How can a small helical protein grip a surface where nonpolar patches sit among charged and polar groups? Covering the patches excludes water, but any polar group buried along with them needs a new partner. This site, on a BON domain-containing protein from a Chloroflexota bacterium, offers Pro4, Ile5, Ala14 and Met17 alongside Gln9, His10, Gln13, Glu18, Lys23 and Glu28.

The target sequence is MNEPIYNLQHQIQAAFMEDRDMKDYGIEVLDSNGIVTLRGTVPTQAIGDRAEAIVREMDGVTSVINELDVV

The starting design, a 77-residue minibinder that meets the target with two helices, is SEAARREKEARLRALYEQLSAAFTESSARRSELRAQLKRAGGAGARRLKAELQQLHKDFADEYDEIMDQIRAVEALQ

Predicted structure:
């Protein structure tokens, strides 16, 4: 875990910003003690699945509630 | 030298504080716009969606600028 970014929500947002396929989508991230909710719109199911996969592999994440809408 | 190391660490800390503030401000504004979007329809919804896109673009530009500075400071010897 990167010490300068202590907030899990911000760590997830930074991971999205550093991923070429994810940085264009303003995905809202909410964290409640490792239960992470993703909200917003994405252009394809594949992008939504990628966002969830990235989050599930991060330290401190217990579960992911994927509320992304494909539009 | 030790003084150079301390200065580098101080600059990095300040930049990461700027990044944290950018995340916080963008997240708060995005949440507000999404709440408005839930209540909107038609042309209002289209305008709010465009506003969300612009907000993210502005944040992404700020993020990239801050990260470029962090990377430049990290490259100092």
């Amino acid at each position: 875990m990167n010490e300068p970014i202590y907030n899990l929500q911000h760590q997830i947002q930074a991971a999205f910003m550093e991923d070429r396929d994810m940085k264009d989508y303003g995905i809202e991230v909410l964290d409640s003690n490792g239960i992470v909710t993703l909200r917003g719109t994405v252009p394809t199911q594949a992008i939504g699945d990628r966002a969830e996969a990235i989050v599930r592999e991060m330290d401190g994440v217990t579960s992911v509630i994927n509320e992304l809408d494909v539009v | 030298s030790e003084a150079a190391r301390r200065e580098k660490e101080a600059r990095l800390r300040a930049l990461y504080e700027q990044l944290s503030a950018a995340f916080t401000e963008s997240s708060a504004r995005r949440s507000e716009l999404r709440a408005q979007l839930k209540r909107a329809g038609g042309a209002g919804a289209r305008r709010l969606k465009a506003e969300l896109q612009q907000l993210h673009k502005d944040f992404a530009d700020e993020y990239d600028e801050i990260m470029d500075q962090i990377r430049a400071v990290e490259a100092l010897q």

All structures and outcomes here come from computer predictions and a scoring of their interfaces, not from measurement. Each mutant is made from, and compared with, the current leading design, called the parent. Every swap is in the binder.

## Two rings on the second helix

What do p.Phe59Leu and p.Tyr63His do together? Phe59 rests on the target's Met17, while Tyr63 covers Ala14, Met17 and Glu18 and hydrogen-bonds to that glutamate.

The mutant ranks far worse, and the model cannot place it reliably. Both side chains shrink, which may uncover Met17, though neither swap can be blamed alone.

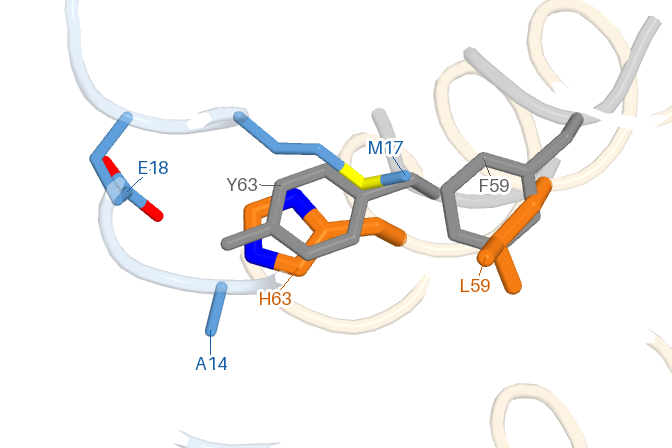
Swaps p.Phe59Leu and p.Tyr63His near the target's Ala14, Met17 and Glu18, with old side chains gray, new ones orange and target residues blue. Each close-up shows one of several predicted models, with close polar atoms joined by dashes; the text counts only contacts that most of the models share.

## The hydroxyl at 63

How does p.Tyr63Phe fare, keeping the ring but removing the hydroxyl that bonds to the target's Glu18?

It scores far below the parent, with no dependable binding arrangement. Since only the hydroxyl is gone, its hydrogen bond probably matters greatly.

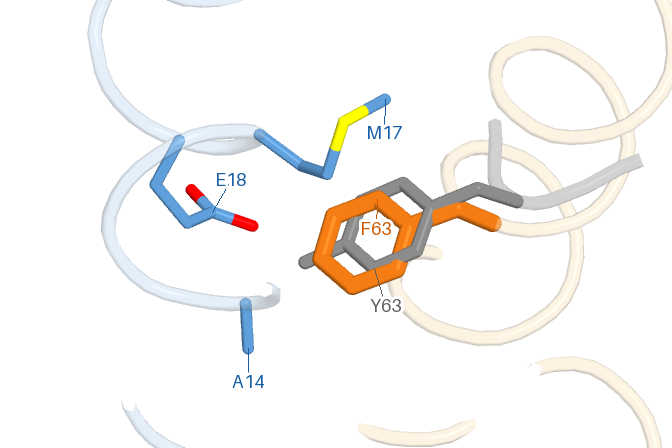
Swap p.Tyr63Phe beside the target's Ala14, Met17 and Glu18.

## Two arginines

Arg34 and Arg71 form salt bridges with the target's Glu28 and Glu18, respectively. What follows from p.Arg34Lys with p.Arg71Thr?

The modelled interaction gets weaker. Lys34 keeps the bridge to Glu28, but the short, neutral Thr71 finds no lasting partner. Losing the Glu18 bridge is a plausible cause, though the lysine may contribute.

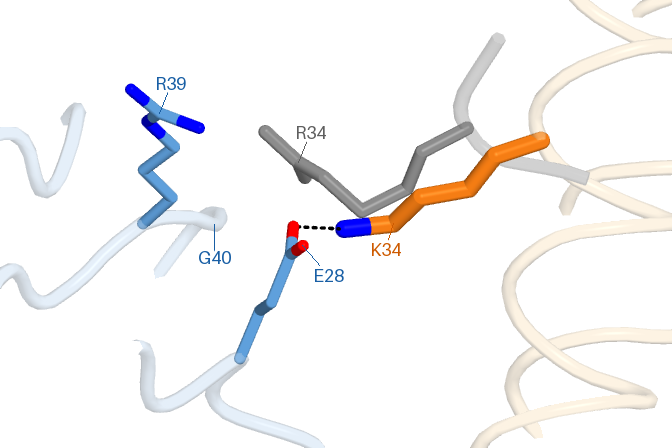
Swap p.Arg34Lys near the target's Glu28, Arg39 and Gly40.

## Positions 20 and 64

What about p.Ser20Arg with p.Asp64Asn? Ser20 only grazes the target's His10, and Asp64 pairs its charge with Lys23.

This mutant is far inferior by the score, and its placement is uncertain. Arginine may crowd the space near His10, and asparagine cannot form a salt bridge; either could be responsible.

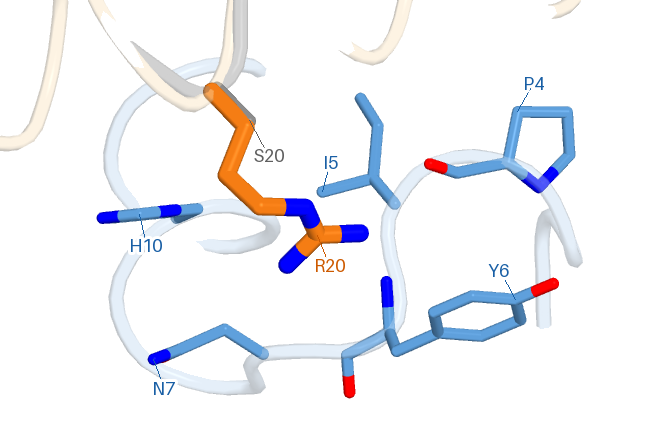
Swap p.Ser20Arg, overlaid on the parent's pose, near the target's Ile5, Tyr6 and His10.

## An amide at 23

Phe23 lies against the target's His10, Gln13 and Ala14. How does p.Phe23Asn suit these partly polar neighbors?

The design ranks far worse and yields no trustworthy complex. A small amide probably cannot replace the broad nonpolar face that the ring lays on the target's helix.

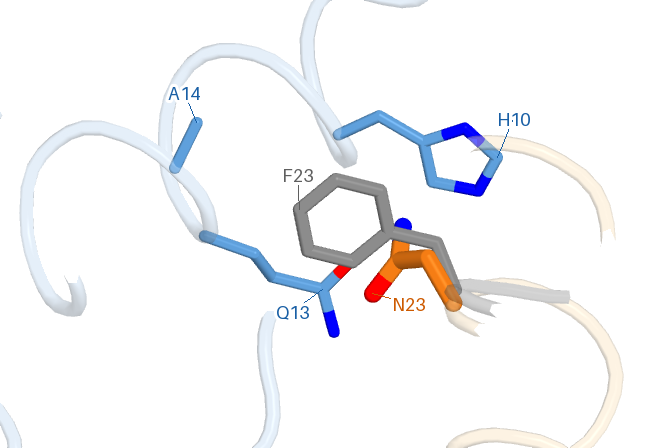
Swap p.Phe23Asn, overlaid on the parent's pose, with the target's His10, Gln13 and Ala14.

## A methyl at 23

What happens with p.Phe23Ala, which trims the ring touching the target's His10, Gln13 and Ala14 to a methyl group?

The score falls far below the parent's, and docking is unreliable. Being nonpolar seems insufficient here, as alanine would leave most of the ring's space empty.

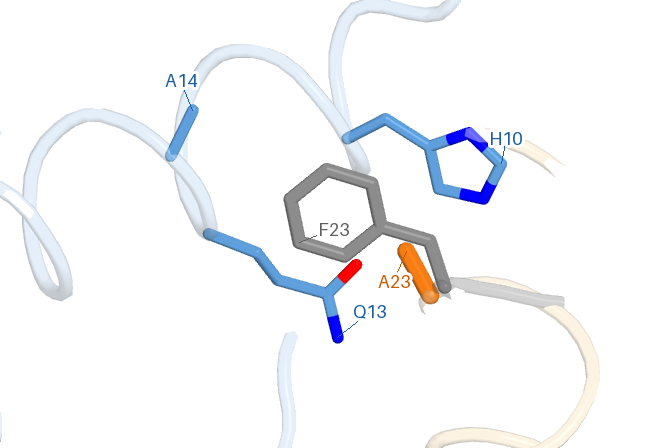
Swap p.Phe23Ala, overlaid on the parent's pose, with the target's His10, Gln13 and Ala14.

## Leucine at 16

Tyr16 leans on the target's Pro4 and Ile5. What does p.Tyr16Leu change?

The mutant is inferior by the score. Leu16 keeps Ile5 and reaches Tyr6 and His10, but leaves Pro4. A flat aromatic ring may fit the proline better than a branched chain does.

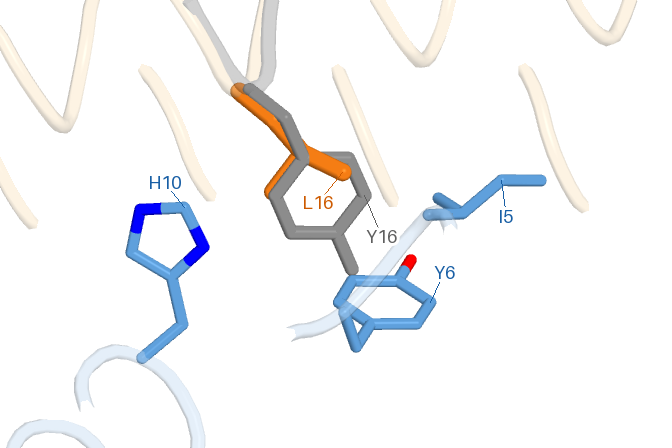
Swap p.Tyr16Leu, with the old binder overlaid on the new pose, by the target's Ile5, Tyr6 and His10.

## Rings at 23 and 59

How do p.Phe23His and p.Phe59Trp combine? The first phenylalanine contacts the target's His10, Gln13 and Ala14, and the second Met17.

They rank far worse, leaving the binder's position unresolved. Histidine is smaller and more polar, and tryptophan bulkier, so either might spoil a close fit.

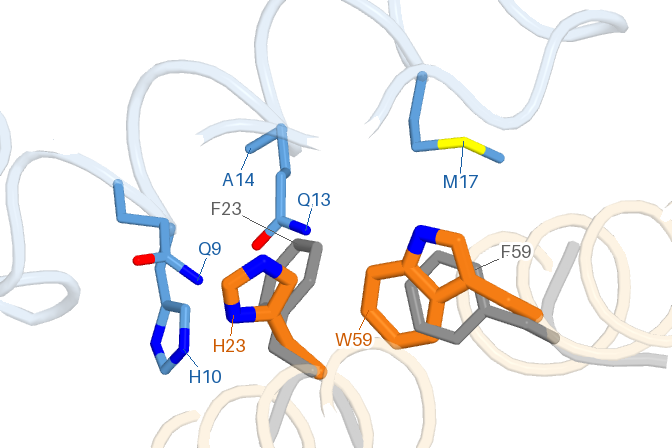
Swaps p.Phe23His and p.Phe59Trp, overlaid on the parent's pose, near the target's His10, Gln13, Ala14 and Met17.

## Charges at 16 and 71

Tyr16 covers the target's Pro4 and Ile5, and Arg71 bridges to Glu18. What comes of p.Tyr16Lys plus p.Arg71Glu?

The modelled interaction gets far weaker, with no credible pose. Lysine brings charge to a nonpolar patch and glutamate could repel Glu18, but their effects cannot be separated.

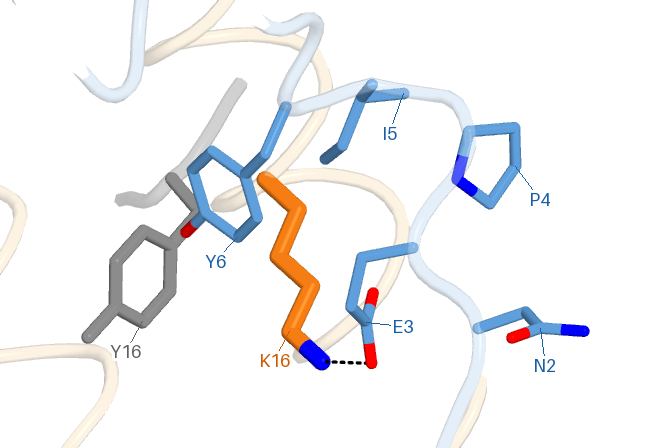
Swap p.Tyr16Lys near the target's Glu3, Pro4 and Ile5.

## Threonine at 20

What does the extra methyl of p.Ser20Thr do where serine just brushes the target's His10?

The mutant scores below the parent. Thr20 hydrogen-bonds to His10, but the binder shifts. Its Arg13 now meets Ile5, Tyr16 meets Tyr6, and Ser27 bonds to Glu28 instead of Gln13, while Phe23 loses His10 and Ala14. The gains apparently fail to repay the disturbance around Phe23.

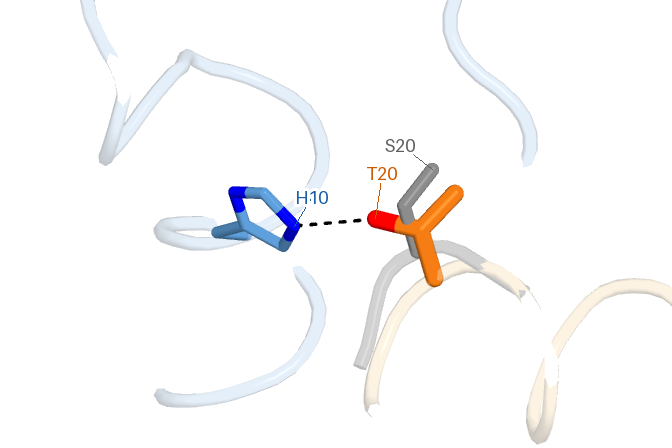
Swap p.Ser20Thr, with the old binder overlaid on the new pose, beside the target's His10.

## Positions 30 and 56

Arg30 lies along the target's Glu28. His56 hydrogen-bonds to the backbone of Lys23 and nestles against the loop from Asp24 to Gly26. How do p.Arg30His and p.His56Phe fare?

They are far inferior by the score, and no pose is convincing. Phenylalanine cannot make the backbone hydrogen bond, a likely cost, although His30 may share the blame.

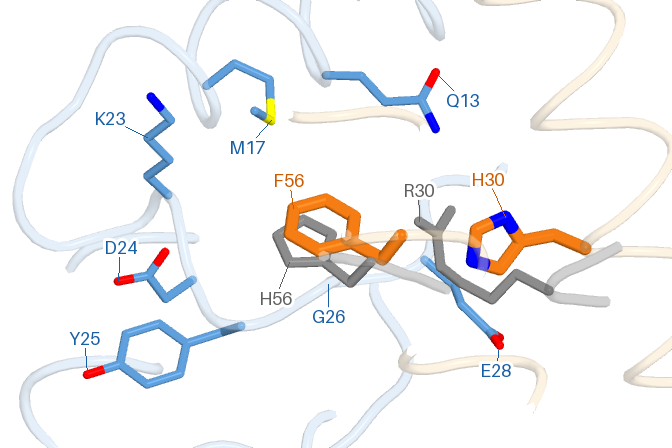
Swaps p.Arg30His and p.His56Phe near the target's Lys23, Asp24, Tyr25, Gly26 and Glu28.

## Positions 30 and 34

What results from p.Arg30Gln with p.Arg34Tyr? Both arginines attend the target's Glu28, Arg30 by close contact and Arg34 by a salt bridge.

The modelled interaction gets stronger, and this mutant becomes the parent. Gln30 stays against Glu28 and hydrogen-bonds to the backbone of Gly26, while Tyr34 settles on Gly40. Elsewhere, the binder's Ser27 gains a bond to Gln9, and Arg71 loses its Glu18 bridge. A backbone bond and a ring over glycine may be worth more than exposed charge pairs, though the credit belongs to both swaps jointly.

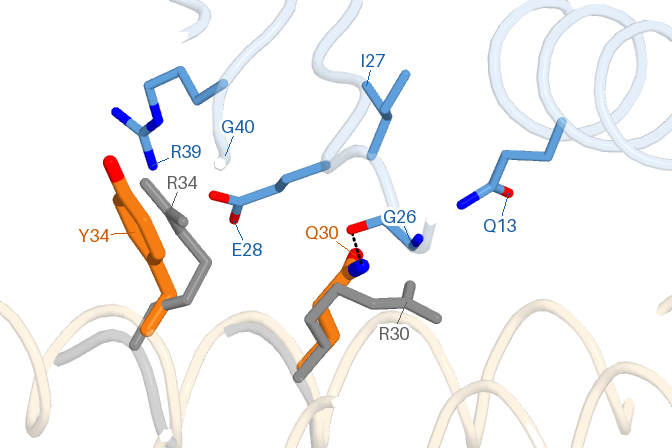
Swaps p.Arg30Gln and p.Arg34Tyr near the target's Gly26, Glu28 and Gly40.

## A ring at 31

Ser31 makes only glancing contact with the target's Glu28. What does p.Ser31Phe bring?

It ranks worse. Phe31 merely skims Glu28 and Leu30, so the ring probably adds bulk without burying much surface.

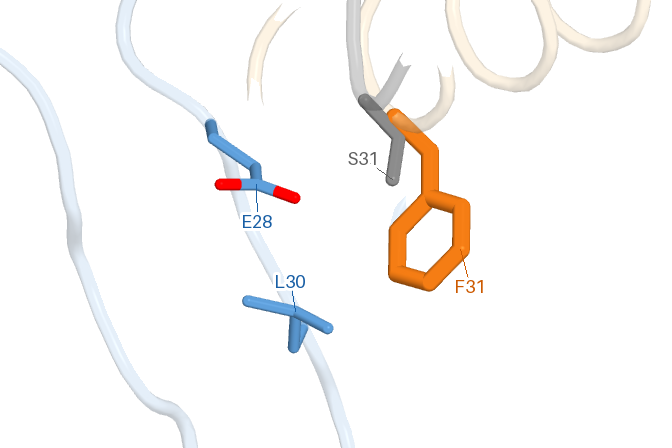
Swap p.Ser31Phe near the target's Glu28 and Leu30.

## Tyrosine at 23

How does p.Phe23Tyr do, adding a hydroxyl to the ring that sits on the target's His10, Gln13 and Ala14?

It scores far below the parent, and the complex is uncertain. The hydroxyl may lack room or a partner, suggesting that being aromatic is not enough.

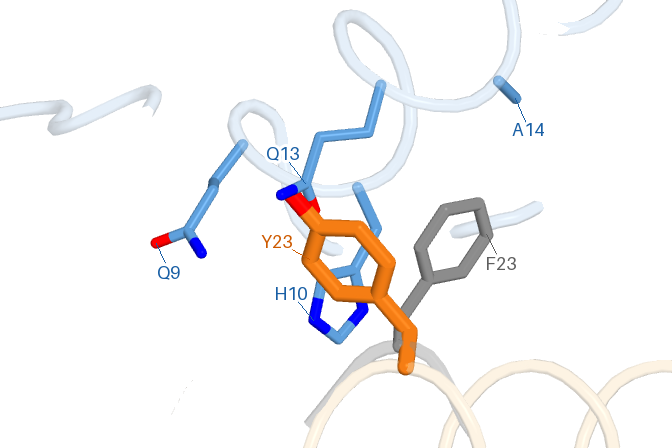
Swap p.Phe23Tyr, overlaid on the parent's pose, with the target's Gln9, His10, Gln13 and Ala14.

## Positions 23 and 27

Phe23 contacts the target's His10, Gln13 and Ala14, and Ser27 hydrogen-bonds to Gln9 and Gln13. What about p.Phe23His with p.Ser27Tyr?

The modelled interaction gets far weaker, without a reliable placement. Losing Phe23 could suffice, judging by the single swaps there, but the large Tyr27 may also intrude.

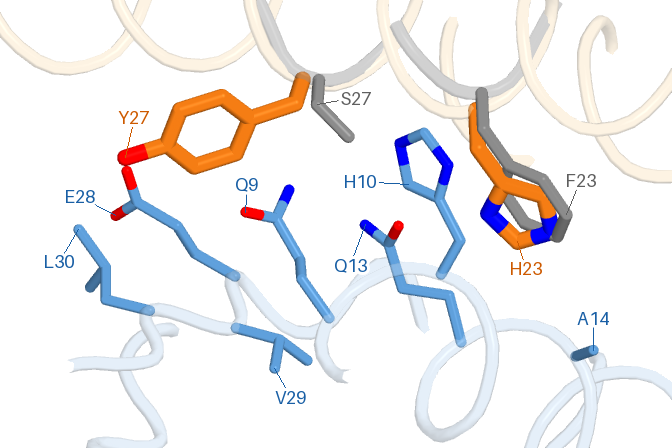
Swaps p.Phe23His and p.Ser27Tyr, overlaid on the parent's pose, near the target's Gln9, His10, Gln13 and Glu28.

## Asparagine at 26

Ser26 has no persistent contact with the target. What is the effect of p.Ser26Asn?

The mutant is superior by the score and takes over as the parent. Asn26 has no stable target partner either, so the contacts do not explain the gain.

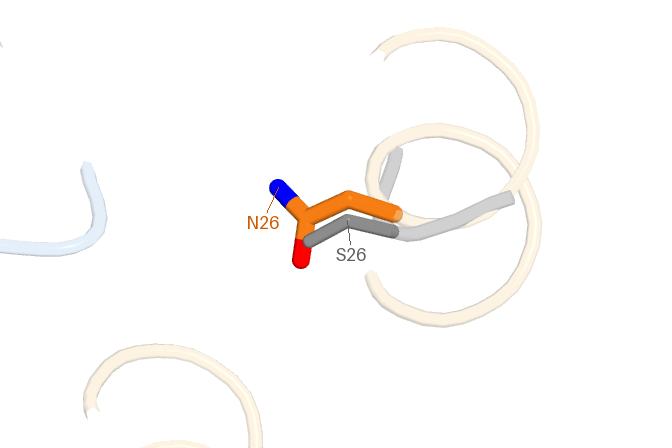
Swap p.Ser26Asn, with no target residue near enough to draw.

## Isoleucine at 27

What happens when p.Ser27Ile removes the hydroxyl that bonds to the target's Gln9 and Gln13?

The design ranks about level with the parent, which is kept. Ile27 presses against the same glutamines, so nonpolar contact may offset the lost bonds. The binder's Tyr34 also gains a bond to the Gly26 backbone, while Gln30 slips off Glu28.

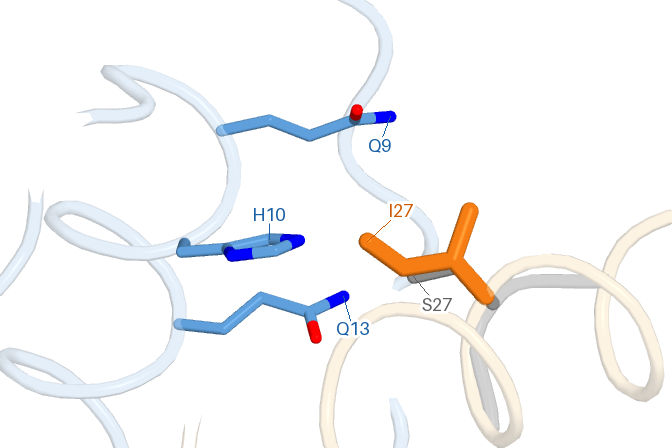
Swap p.Ser27Ile beside the target's Gln9, His10 and Gln13.

## Acids at 31 and 64

Ser31 lightly touches the target's Glu28, and Asp64 bridges to Lys23. How do p.Ser31Asp and p.Asp64Glu fare?

Together they score below the parent. Asp31 puts a negative charge near Glu28, and the longer Glu64 no longer holds Lys23. Repulsion and the missing bridge could both contribute.

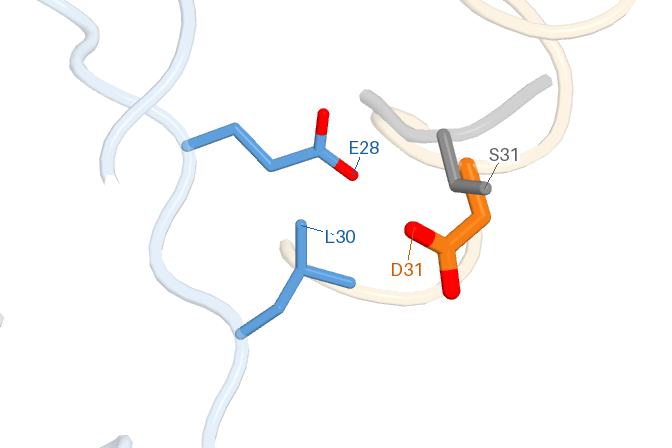
Swap p.Ser31Asp near the target's Glu28 and Leu30.

## What does this target want?

The best design carries p.Ser26Asn, p.Arg30Gln and p.Arg34Tyr. It ranks far better than the start, with a confidently predicted interface that again includes the bridge from its Arg71 to the target's Glu18.

Its sequence is SEAARREKEARLRALYEQLSAAFTENSARQSELYAQLKRAGGAGARRLKAELQQLHKDFADEYDEIMDQIRAVEALQ

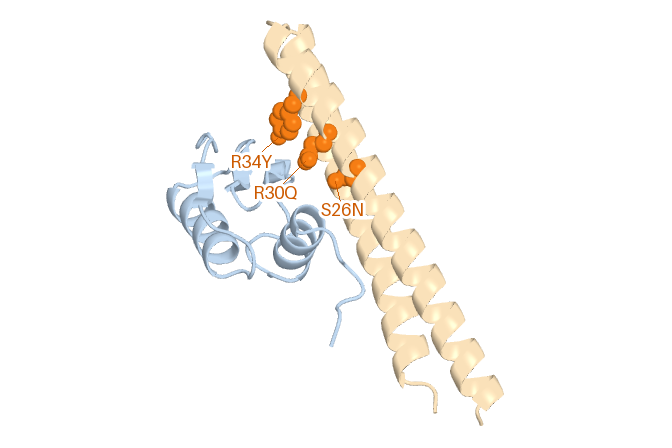
The final complex, with the target pale blue, the binder pale orange and side chains that differ from the start as orange spheres.

The predictions most clearly favor phenylalanine at binder position 23, against the target's His10, Gln13 and Ala14, and tyrosine at 63, with its hydroxyl on Glu18. They also prefer the ring of Tyr16 over Pro4 and Ile5; the binder's Leu19 touches Ile5 too. Phe59 on Met17, His56 on the Lys23 backbone, and the charges of Asp64 and Arg71 facing Lys23 and Glu18 look worth keeping, though each was changed only alongside another swap.

Near the target's Gly26, Glu28 and Gly40, the models favor the neutral pair Gln30 and Tyr34 over two arginines. Binder position 27 accepts serine or isoleucine, serine does best among the residues tried at 20 and 31, and Asn26 is preferred for no evident reason.

The predictions argue against shrinking Phe23 or adding polarity to it, removing Tyr63's hydroxyl, enlarging positions 20 or 31, and, more tentatively, placing acids opposite the target's glutamates.